Mutating an antibody Fv against a Parvarchaeum OB-fold protein

The surface this antibody covers is mostly beta strand, edged by loops, with exposed hydrophobic side chains lying among charged ones. It belongs to a tRNA/helicase-type nucleic acid binding OB-fold protein from Parvarchaeum. All structures and binding effects described here are computed predictions, not measurements.

Target: MENQIIEDTSITEIKEDNSRIRIVGKVISFDDKTGIFELEDGDSRITCMSNLVSLSIKPLDLVLVTGRAISADSAFEIRADSVQSININDYTNYNKYLKIRRELTSNGS

Starting Fv: VH: QVQLKESGPGLVAPSQSLSITCTVSGFSLTRYSIHWVRQPPGKGLEWLGIIFRAGQASYDSALMSRLSISKDNSKSQVFLKMNSLQSTDTAMYYCASSSSGTSNAMDYWGQGTLVTVSA VL: DVLMTQTPLSLPVSLGDQASISCRSSQILGNEDYNKFLEWYLQKPGQSPKLLIYKASKRASGVPDRFSGSGSGTDFTLKISGVEAEDLGVYYCFQSLYFPRTFGGGTQLEIK

Predicted starting complex, target first:
């Protein structure tokens, strides 16, 4: 588990339970007492939970989240083990990277 | 089609516990969040908490030591429990849903159930 | 907690007039270019609250065009053009960005 490859992905592209993933999004909710936060990217939304002692994010922050995707009924949630604030350029470049990778994989498959 | 209905005890003694059930239909609790809101007689609305679609909950800061929200997805039921009741907990209690995936708004509301805390 | 201040507390109107209700938050609830996490609810006498406006300016399904919301940052306004008898009740603003979620104190819309 701990040594599994981290897959760069998006909220809608998470496919496997218990997979290690990395995504970007905007924080649209954060409960600093429980470590629960929600990410939004485009029209998609996902719930994240963190056990980090000092998670210093705020609503509307752009973040890079690394963690484990957990299937809950018909949806995924993320158990975050790293949350990093990023700027708009990093956010935009990450999404451009995912788009290009998608196009190359789709054409090469 | 979307409906929410609260069912509670009506009258409760001080220092006892309150349990209210919100039964929903027309949507799945795995896709929508449920809020609890109360309104003391003649007063304004007070947000109590939310249970997210994945089952985690967030609560009002002043009440969080006394509140618990849980759900049973297979029964389409959400539960509010409040301990150590005082007369100031007398209120109409509502459940409400966030039925839009990209909206935090409470777009469907139950009819409410009155809970009176009195000796 | 985010404080939501509504003014006025009571708003007497004549039917057909325009009504304007102000809501101010103690924290920024979004910006001009992104989602604004401010909602308006109407509670008619003896009824449950009903969503009128979400994202500061978007009308909920079935809400008449005479209701319009505006504002950004910390200052928000609900306007009702041509008030009708069915519009009477208590209006609440609500912020949906920060936990705990918080309501304004309410504005009673009533006949002069």
């Amino acid at each position: 588990m701990e040594n599994q490859i981290i897959e760069d992905t998006s909220i809608t592209e998470i496919k496997e339970d218990n997979s290690r993933i990395r995504i970007v999004g905007k924080v649209i909710s954060f409960d600093d007492k429980t470590g629960i936060f929600e990410l939004e990217d485009g029209d998609s939304r996902i719930t994240c939970m963190s056990n980090l002692v000092s998670l210093s994010i705020k609503p509307l922050d752009l973040v890079l989240v690394t963690g484990r995707a957990i299937s809950a009924d018909s949806a995924f949630e993320i158990r975050a083990d790293s949350v990093q604030s990023i700027n708009i350029n990093d956010y935009t470049n990450y999404n451009k990277y995912l788009k290009i990778r998608r196009e190359l994989t789709s054409n090469g498959s | 089609q979307v409906q929410l209905k609260e069912s509670g005890p009506g009258l409760v003694a001080p220092s006892q516990s309150l349990s209210i059930t919100c039964t929903v239909s027309g949507f799945s609790l795995t896709r929508y969040s449920i809020h609890w809101v109360r309104q003391p007689p003649g007063k304004g609305l007070e947000w109590l908490g939310i249970i997210f679609r994945a089952g985690q909950a967030s609560y009002d800061s002043a009440l969080m030591s006394r509140l618990s929200i849980s759900k049973d997805n297979s029964k389409s039921q959400v539960f509010l429990k409040m301990n150590s009741l005082q007369s100031t907990d007398t209120a109409m209690y509502y459940c409400a849903s966030s039925s839009s995936g990209t909206s935090n708004a409470m777009d469907y509301w139950g009819q409410g159930t009155l809970v009176t805390v009195s000796a | 907690d985010v404080l939501m201040t509504q003014t006025p507390l009571s708003l007497p109107v004549s039917l057909g007039d325009q009504a304007s209700i102000s809501c101010r938050s103690s924290q920024i609830l979004g910006n001009e270019d992104y989602n604004k996490f401010l909602e308006w609810y109407l509670q008619k006498p003896g009824q449950s609250p009903k969503l009128l406006i979400y994202k500061a300016s978007k009308r909920a399904s079935g809400v008449p065009d005479r209701f319009s919301g505006s504002g950004s940052g910390t200052d928000f306004t609900l306007k009702i053009s041509g008030v009708e008898a069915e519009d009477l009740g208590v209006y609440y603003c609500f912020q949906s960005l920060y936990f705990p979620r918080t309501f304004g104190g309410g504005t009673q819309l009533e006949i002069k």

The prefixes H: and L: mark the antibody's heavy and light chains, and unprefixed residues belong to the target. Numbering is sequential along each chain. The light chain covers Ile28, Pro59 and Leu60, while the heavy chain lies across Ile36, Met49, Arg45 and Glu77. The starting Fv is the first lead.

Design 1. H:Arg53 to Asn in CDR-H2, with H:Gly101 to Tyr in CDR-H3, is predicted to be neutral. Both original residues hydrogen bond with Arg45, whereas the asparagine only grazes Thr47 and Ala75, and the tyrosine Asp43 and Arg45. Those bonds seem dispensable here, and the lead is unchanged.

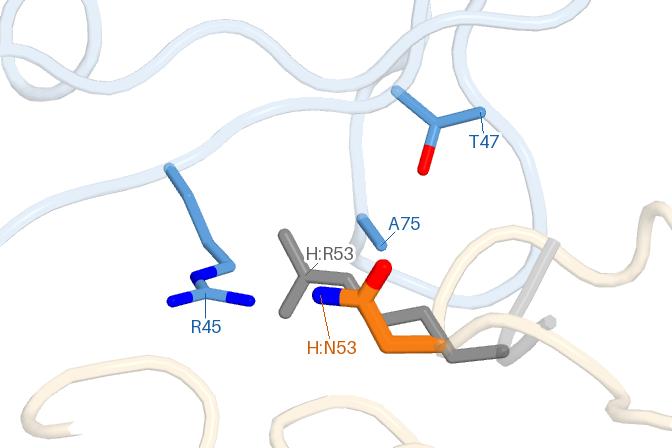
H:Arg53 to Asn near Arg45, Thr47 and Ala75, with the old side chain gray, the new one orange and target residues blue. Dashes in these pictures mark polar contacts in a single prediction; some don't hold up in repeat predictions, and the text doesn't count them.

Design 2. L:Ser96 to Thr in CDR-L3 is predicted to be beneficial and becomes the current lead. Serine has no steady contact, and threonine only brushes Ile28. Elsewhere, salt bridges form from L:Lys36 to Glu40 and from L:Arg101 to Glu38, although L:Arg101 also nears the like-charged Arg45. The branched side chain may help indirectly by settling the loop.

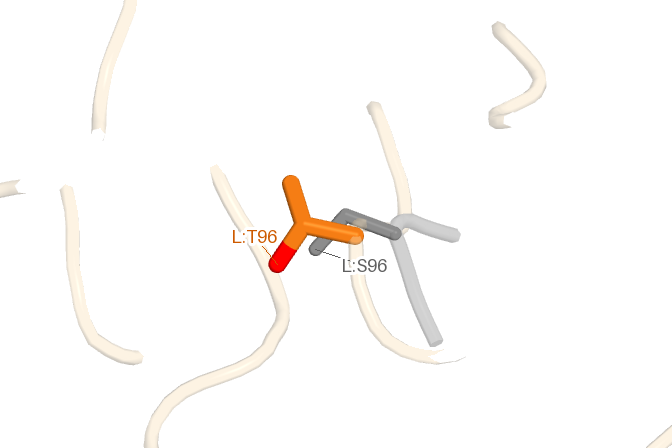
L:Ser96 to Thr, with no target residue close enough to draw.

Design 3. L:Leu97 to Ile and L:Phe99 to Tyr, both in CDR-L3, rank lower and are dropped. Isoleucine keeps Pro59 but loses Leu60, while tyrosine adds Phe30 to the packing on Ser29 and Asp31. The L:Lys36 salt bridge with Glu40 also goes. Branching nearer the backbone may shorten the reach of L:97, but neither mutation is tested alone.

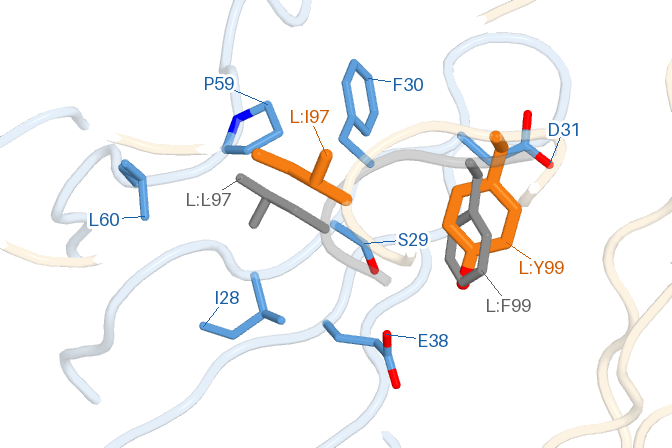
L:Leu97 to Ile and L:Phe99 to Tyr, with Ile28, Ser29, Phe30, Asp31, Pro59 and Leu60.

Design 4. With L:Tyr98 to Leu and L:Phe99 to Arg in CDR-L3, the Fv is far less likely to bind, by the model. In the lead, these rings rest on Pro59 and on Ser29 and Asp31, respectively. The variant cannot be placed reliably, so the lost ring packing and the added charge are both only suspects.

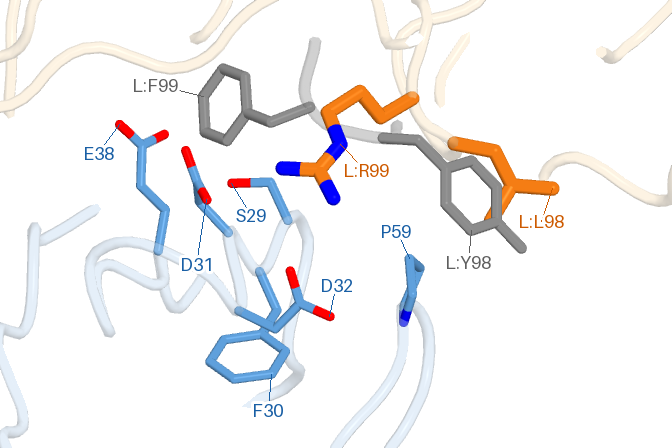
L:Tyr98 to Leu and L:Phe99 to Arg, with Ser29, Phe30, Asp31 and Pro59.

Design 5. L:Tyr34 to Trp in CDR-L1 and L:Tyr98 to Ser in CDR-L3 are predicted to be strongly deleterious. L:Tyr34 packs against Lys26, Ile28 and Leu60 and hydrogen bonds to Glu40. Tryptophan is bulkier and lacks the hydroxyl, while serine offers Pro59 little surface. Either could matter, and the variant's position on the target is uncertain.

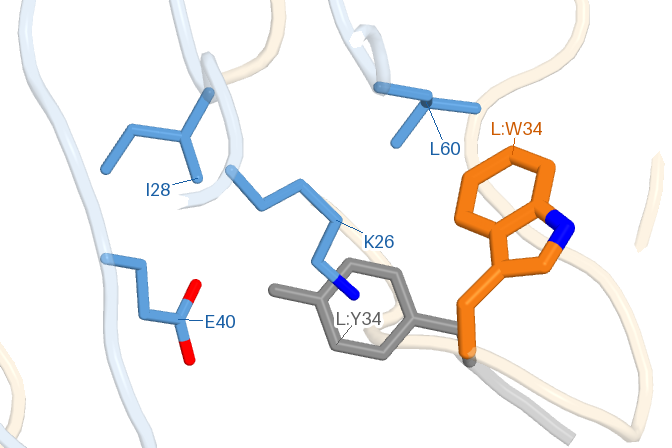
L:Tyr34 to Trp, with Lys26, Ile28, Glu40 and Leu60.

Design 6. H:Asn104 to Ser in CDR-H3, with L:Phe99 to Leu in CDR-L3, is predicted to improve binding, and both join the current lead. Serine largely withdraws from Arg45, where asparagine packs. Leucine keeps Ser29 and Asp31 and adds Phe30, so L:99 need not be aromatic. However, tyrosine also reaches Phe30 in design 3, and L:Tyr34 now loses Ile28, Leu60 and its bond to Glu40. The contacts do not clearly explain the gain.

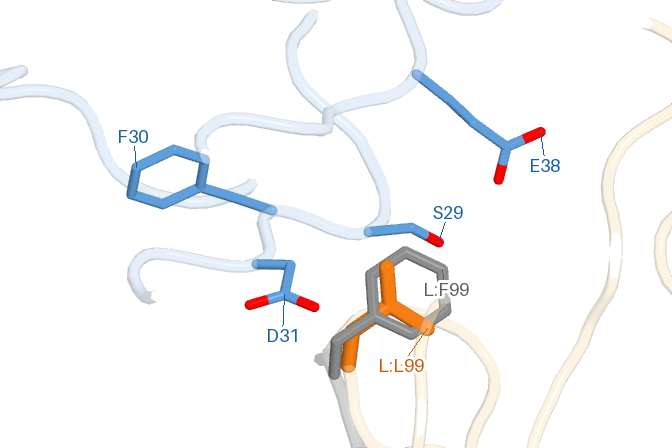
L:Phe99 to Leu, with Ser29, Phe30, Asp31 and Glu38.

Design 7. H:Ser58 to His in CDR-H2, L:Phe37 to Val in CDR-L1 and L:Tyr98 to Asn in CDR-L3 together rank far lower. In the lead, the serine hydrogen bonds to Asp31, the phenylalanine covers Ile28 and Leu60, and the tyrosine covers Pro59. No dependable complex emerges. The smaller light-chain residues plausibly leave this hydrophobic patch underfilled, though histidine may contribute too.

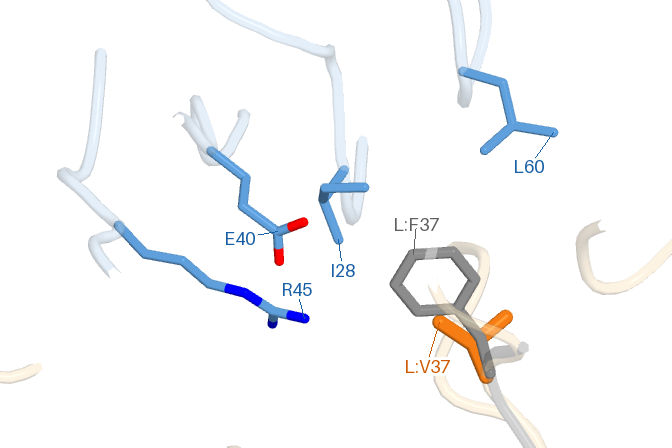
L:Phe37 to Val, laid onto the earlier design's pose, with Ile28, Glu40, Arg45 and Leu60.

Design 8. L:Gly30 to Tyr in CDR-L1 is inferior by the score. Like glycine, tyrosine scarcely meets Leu60, so the ring adds little packing. L:Asp33 gains a salt bridge with Lys26, which leaves the decline unexplained by the contacts.

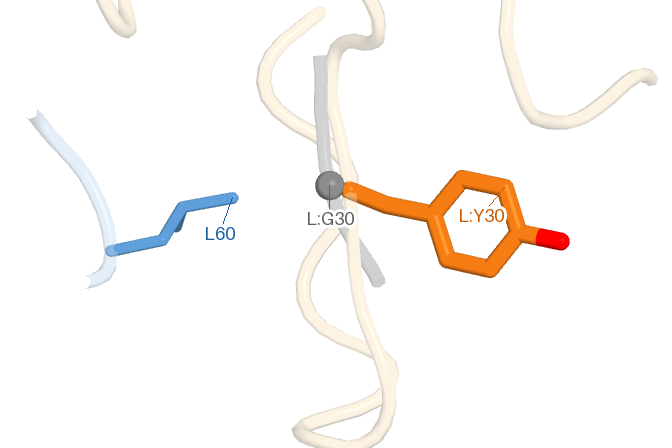
L:Gly30 to Tyr beside Leu60.

Design 9. L:Leu97 to Tyr in CDR-L3 is predicted to impair binding severely. Leucine nestles against Ile28, Pro59 and Leu60, and its backbone hydrogen bonds to that of Ser29. The variant has no trustworthy placement, but a long, rigid ring probably fits this site poorly.

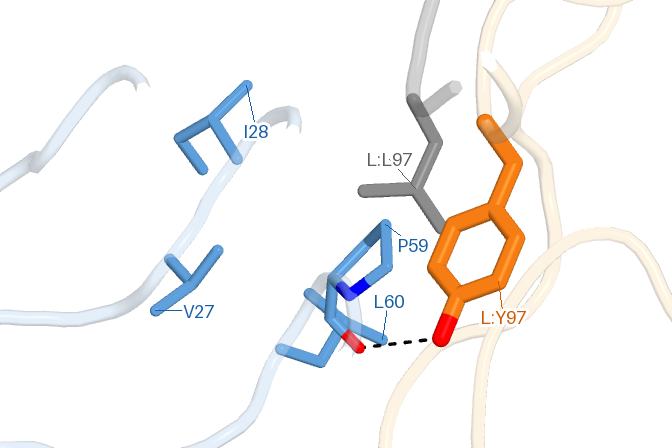
L:Leu97 to Tyr, with Val27, Ile28, Pro59 and Leu60.

Design 10. L:Tyr98 to Arg in CDR-L3 ranks lower. Arginine still lies on Pro59, but L:Leu97 loses Ile28, H:Met64 loses Lys33, and L:Lys36 nears the like-charged Lys26. A new salt bridge from L:Asp1 to Lys33 and a backbone bond from L:Leu99 to Phe30 apparently do not compensate. A flexible, charged side chain may seat the loop less well than a flat ring.

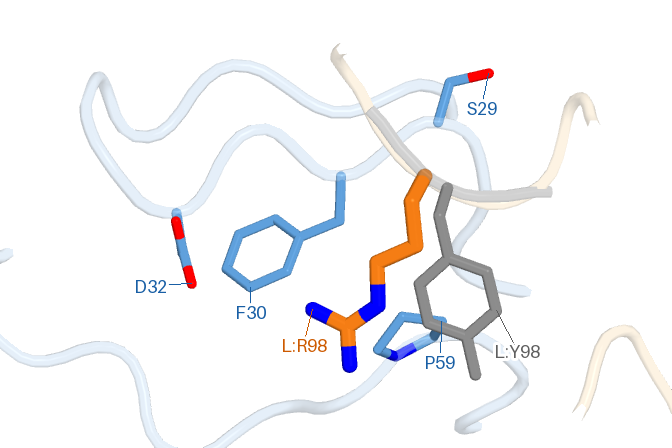
L:Tyr98 to Arg, with Ser29, Phe30, Asp32 and Pro59.

Design 11. H:Ala54 to Phe in CDR-H2 and L:Lys58 to Asn in CDR-L2 leave the ranking about level and are not kept. Phenylalanine extends the packing from Glu77 to Ala72 and Phe76, while neither residue at L:58 steadily touches the target. H:Arg53 loses its bond to the Arg45 backbone and H:Thr102 its packing on Asp43, perhaps cancelling the gain.

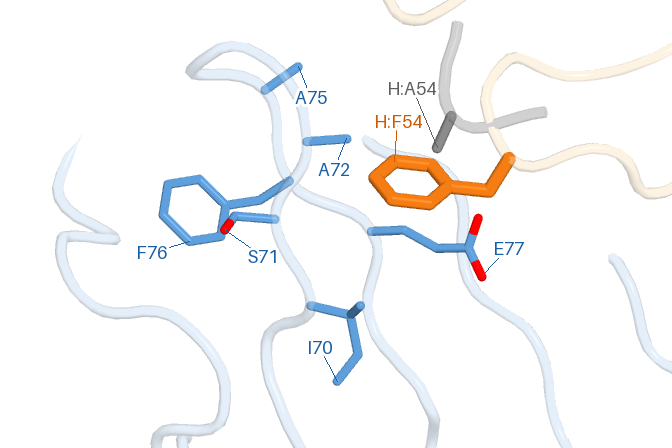
H:Ala54 to Phe, with Ala72, Ala75, Phe76 and Glu77.

Design 12. L:Leu97 to Trp in CDR-L3 makes binding much less likely, by the model. Leucine's fit against Ile28, Pro59 and Leu60 gives way to an uncertain arrangement. With design 9, this suggests that the site, although hydrophobic, has no room for large aromatics.

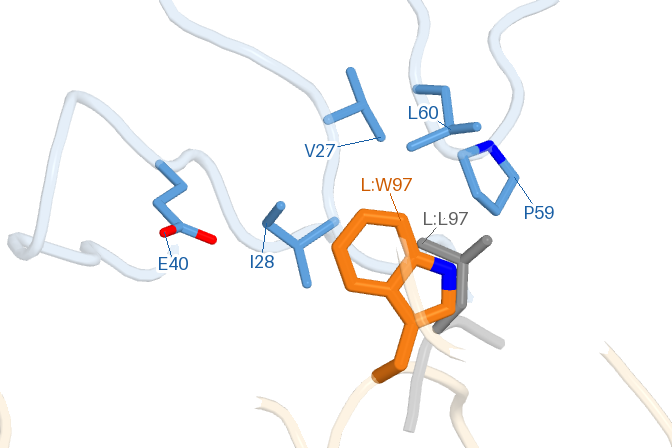
L:Leu97 to Trp, with Ile28, Glu40, Pro59 and Leu60.

Design 13. L:Tyr98 to Trp in CDR-L3 is predicted to be neutral, so tyrosine stays. Both pack on Pro59, and aromatic faces commonly stack well on proline. The ring seems to be what counts, since arginine ranks lower and the designs carrying leucine, serine or asparagine here, alongside other mutations, rank far lower.

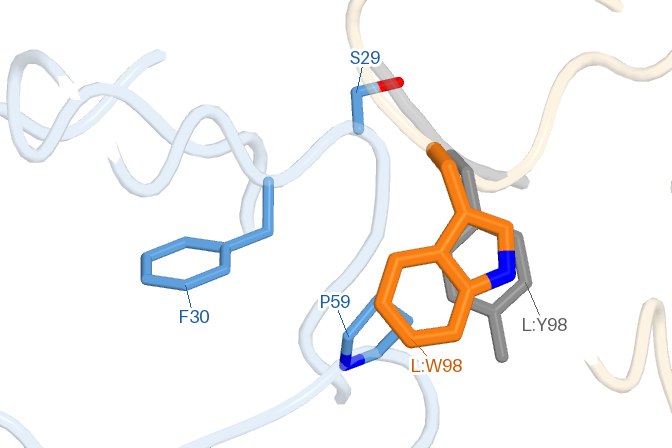
L:Tyr98 to Trp, with Ser29, Phe30 and Pro59.

Design 14. H:Thr102 to Ser in CDR-H3 makes little difference to the score and is not adopted. Threonine packs on Asp43 and Ser44 and hydrogen bonds to the Asp43 backbone. Serine only skims Glu40, Gly42, Asp43 and Arg45, so threonine's hold on this loop appears to be worth little.

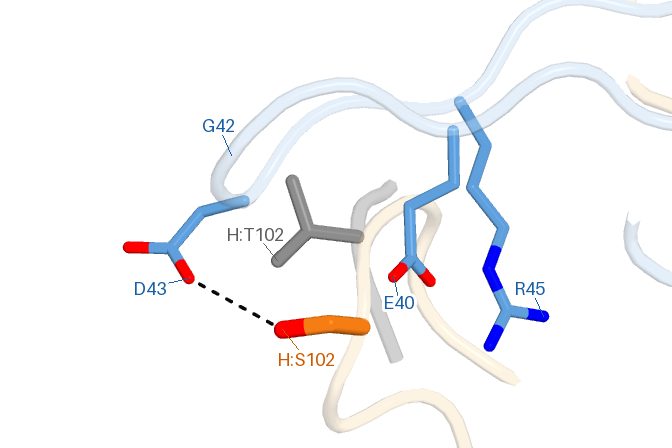
H:Thr102 to Ser, with the old binder laid onto the new pose, near Glu40, Gly42, Asp43 and Arg45.

Design 15. H:Arg53 to Tyr in CDR-H2, H:Thr102 to Ser in CDR-H3 and L:Gly30 to Arg in CDR-L1 rank about equal to the lead, which stands. Tyrosine trades the Arg45 backbone bond for bonds to the Thr47 and Phe76 backbones, and packs on Thr47 and Ala75. Serine now bonds to the Asp43 backbone and packs on Glu40 and Asp43, while arginine, like glycine, hardly reaches Leu60. CDR-L1 gains contacts with Lys26 and Glu40, yet the additions bring no net predicted benefit.

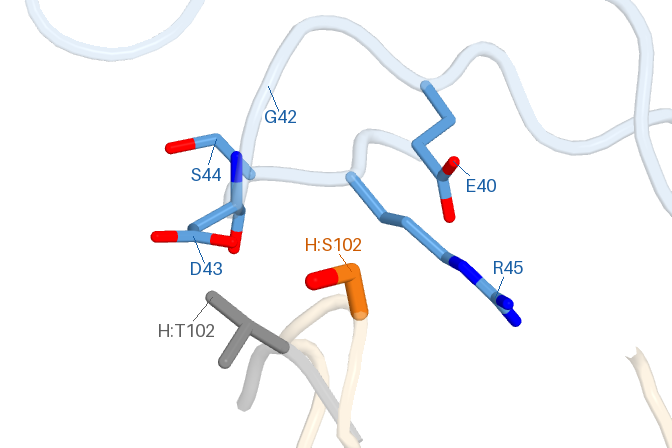
H:Thr102 to Ser, with Glu40, Gly42, Asp43, Ser44 and Arg45.

Design 16. H:Gln56 to Leu in CDR-H2, H:Thr102 to Asn in CDR-H3 and L:Ala56 to Val in CDR-L2 are superior by the score, and all enter the current lead. Leucine gives up glutamine's hydrogen bond to Glu77 but keeps the packing on Ile36, Met49 and Glu77, and a nonpolar side chain plausibly suits the first two better. Asparagine packs on Asp43 and Arg45 and bonds to both through its backbone. L:56 remains without steady contact. H:Ala54 gains Ala75 and Phe76, though L:Lys36 approaches the like-charged Arg45. No mutation can be credited alone.

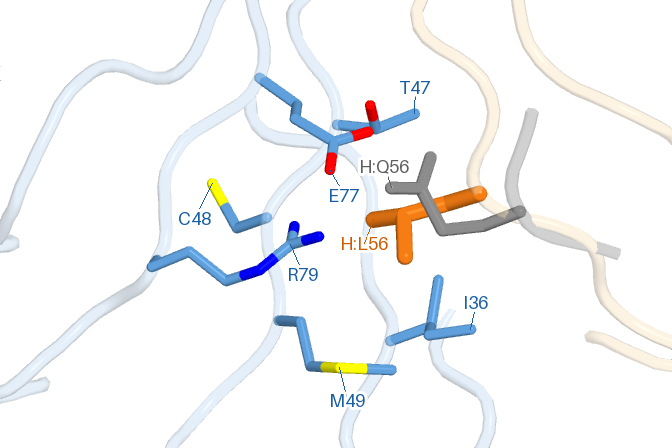
H:Gln56 to Leu, with Ile36, Thr47, Met49 and Glu77.

Design 17. H:Arg53 to Tyr in CDR-H2 is predicted to leave binding about the same and is not retained. Tyrosine exchanges the Arg45 backbone bond for one to the Phe76 backbone and packs on Ala75. H:Ser61 and H:Ser104 gain hydrogen bonds to Lys33 and Arg45, respectively, while H:Ala54 loses Phe76. This position seems to accept alternative contacts of similar value.

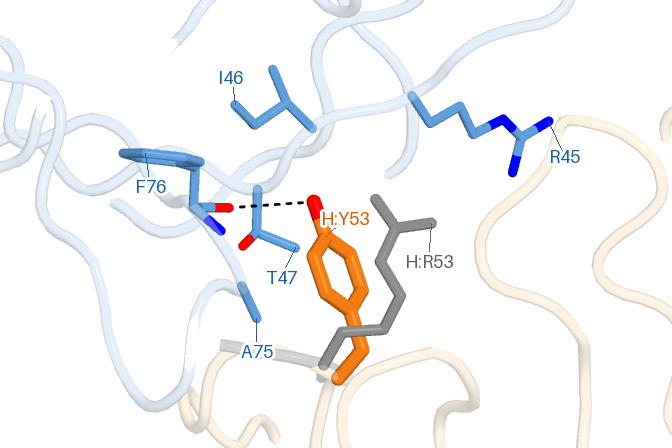
H:Arg53 to Tyr, with Arg45, Thr47, Ala75 and Phe76.

The best overall is design 16, which ranks far higher than the start and has a confidently predicted interface. It carries H:Gln56 to Leu, H:Thr102 to Asn, H:Asn104 to Ser, L:Ala56 to Val, L:Ser96 to Thr and L:Phe99 to Leu.

Final Fv: VH: QVQLKESGPGLVAPSQSLSITCTVSGFSLTRYSIHWVRQPPGKGLEWLGIIFRAGLASYDSALMSRLSISKDNSKSQVFLKMNSLQSTDTAMYYCASSSSGNSSAMDYWGQGTLVTVSA VL: DVLMTQTPLSLPVSLGDQASISCRSSQILGNEDYNKFLEWYLQKPGQSPKLLIYKVSKRASGVPDRFSGSGSGTDFTLKISGVEAEDLGVYYCFQTLYLPRTFGGGTQLEIK

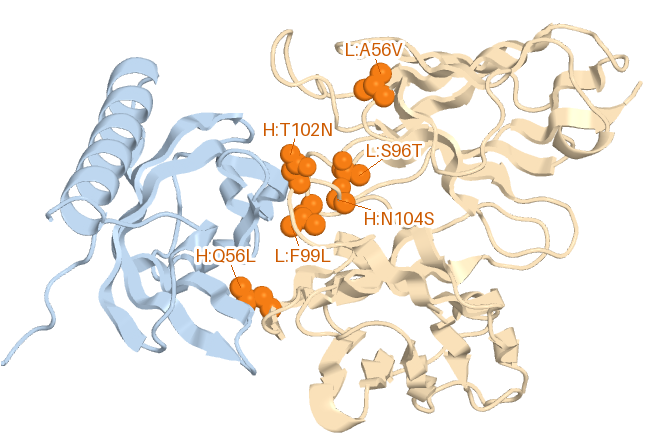
The whole final complex, with the target pale blue, the binder pale orange and side chains that differ from the start as orange spheres.

The predictions favor, above all, a close fit to the hydrophobic patch of Ile28, Pro59 and Leu60. That means leucine at L:97 and an aromatic ring at L:98, supported by L:Phe37, whose role is not tested alone. They also favor threonine at L:96, which comes with salt bridges from L:Lys36 and L:Arg101 to Glu40 and Glu38. Leucine at H:56 over Ile36 and Met49, leucine at L:99 along Ser29 to Asp31, asparagine at H:102 and serine at H:104 are favored only as parts of combinations. H:53 appears tolerant, and extra contacts there bring no predicted gain. The changes to avoid, by the model, are large aromatics at L:97, arginine and probably other nonaromatic residues at L:98, and tyrosine at L:30.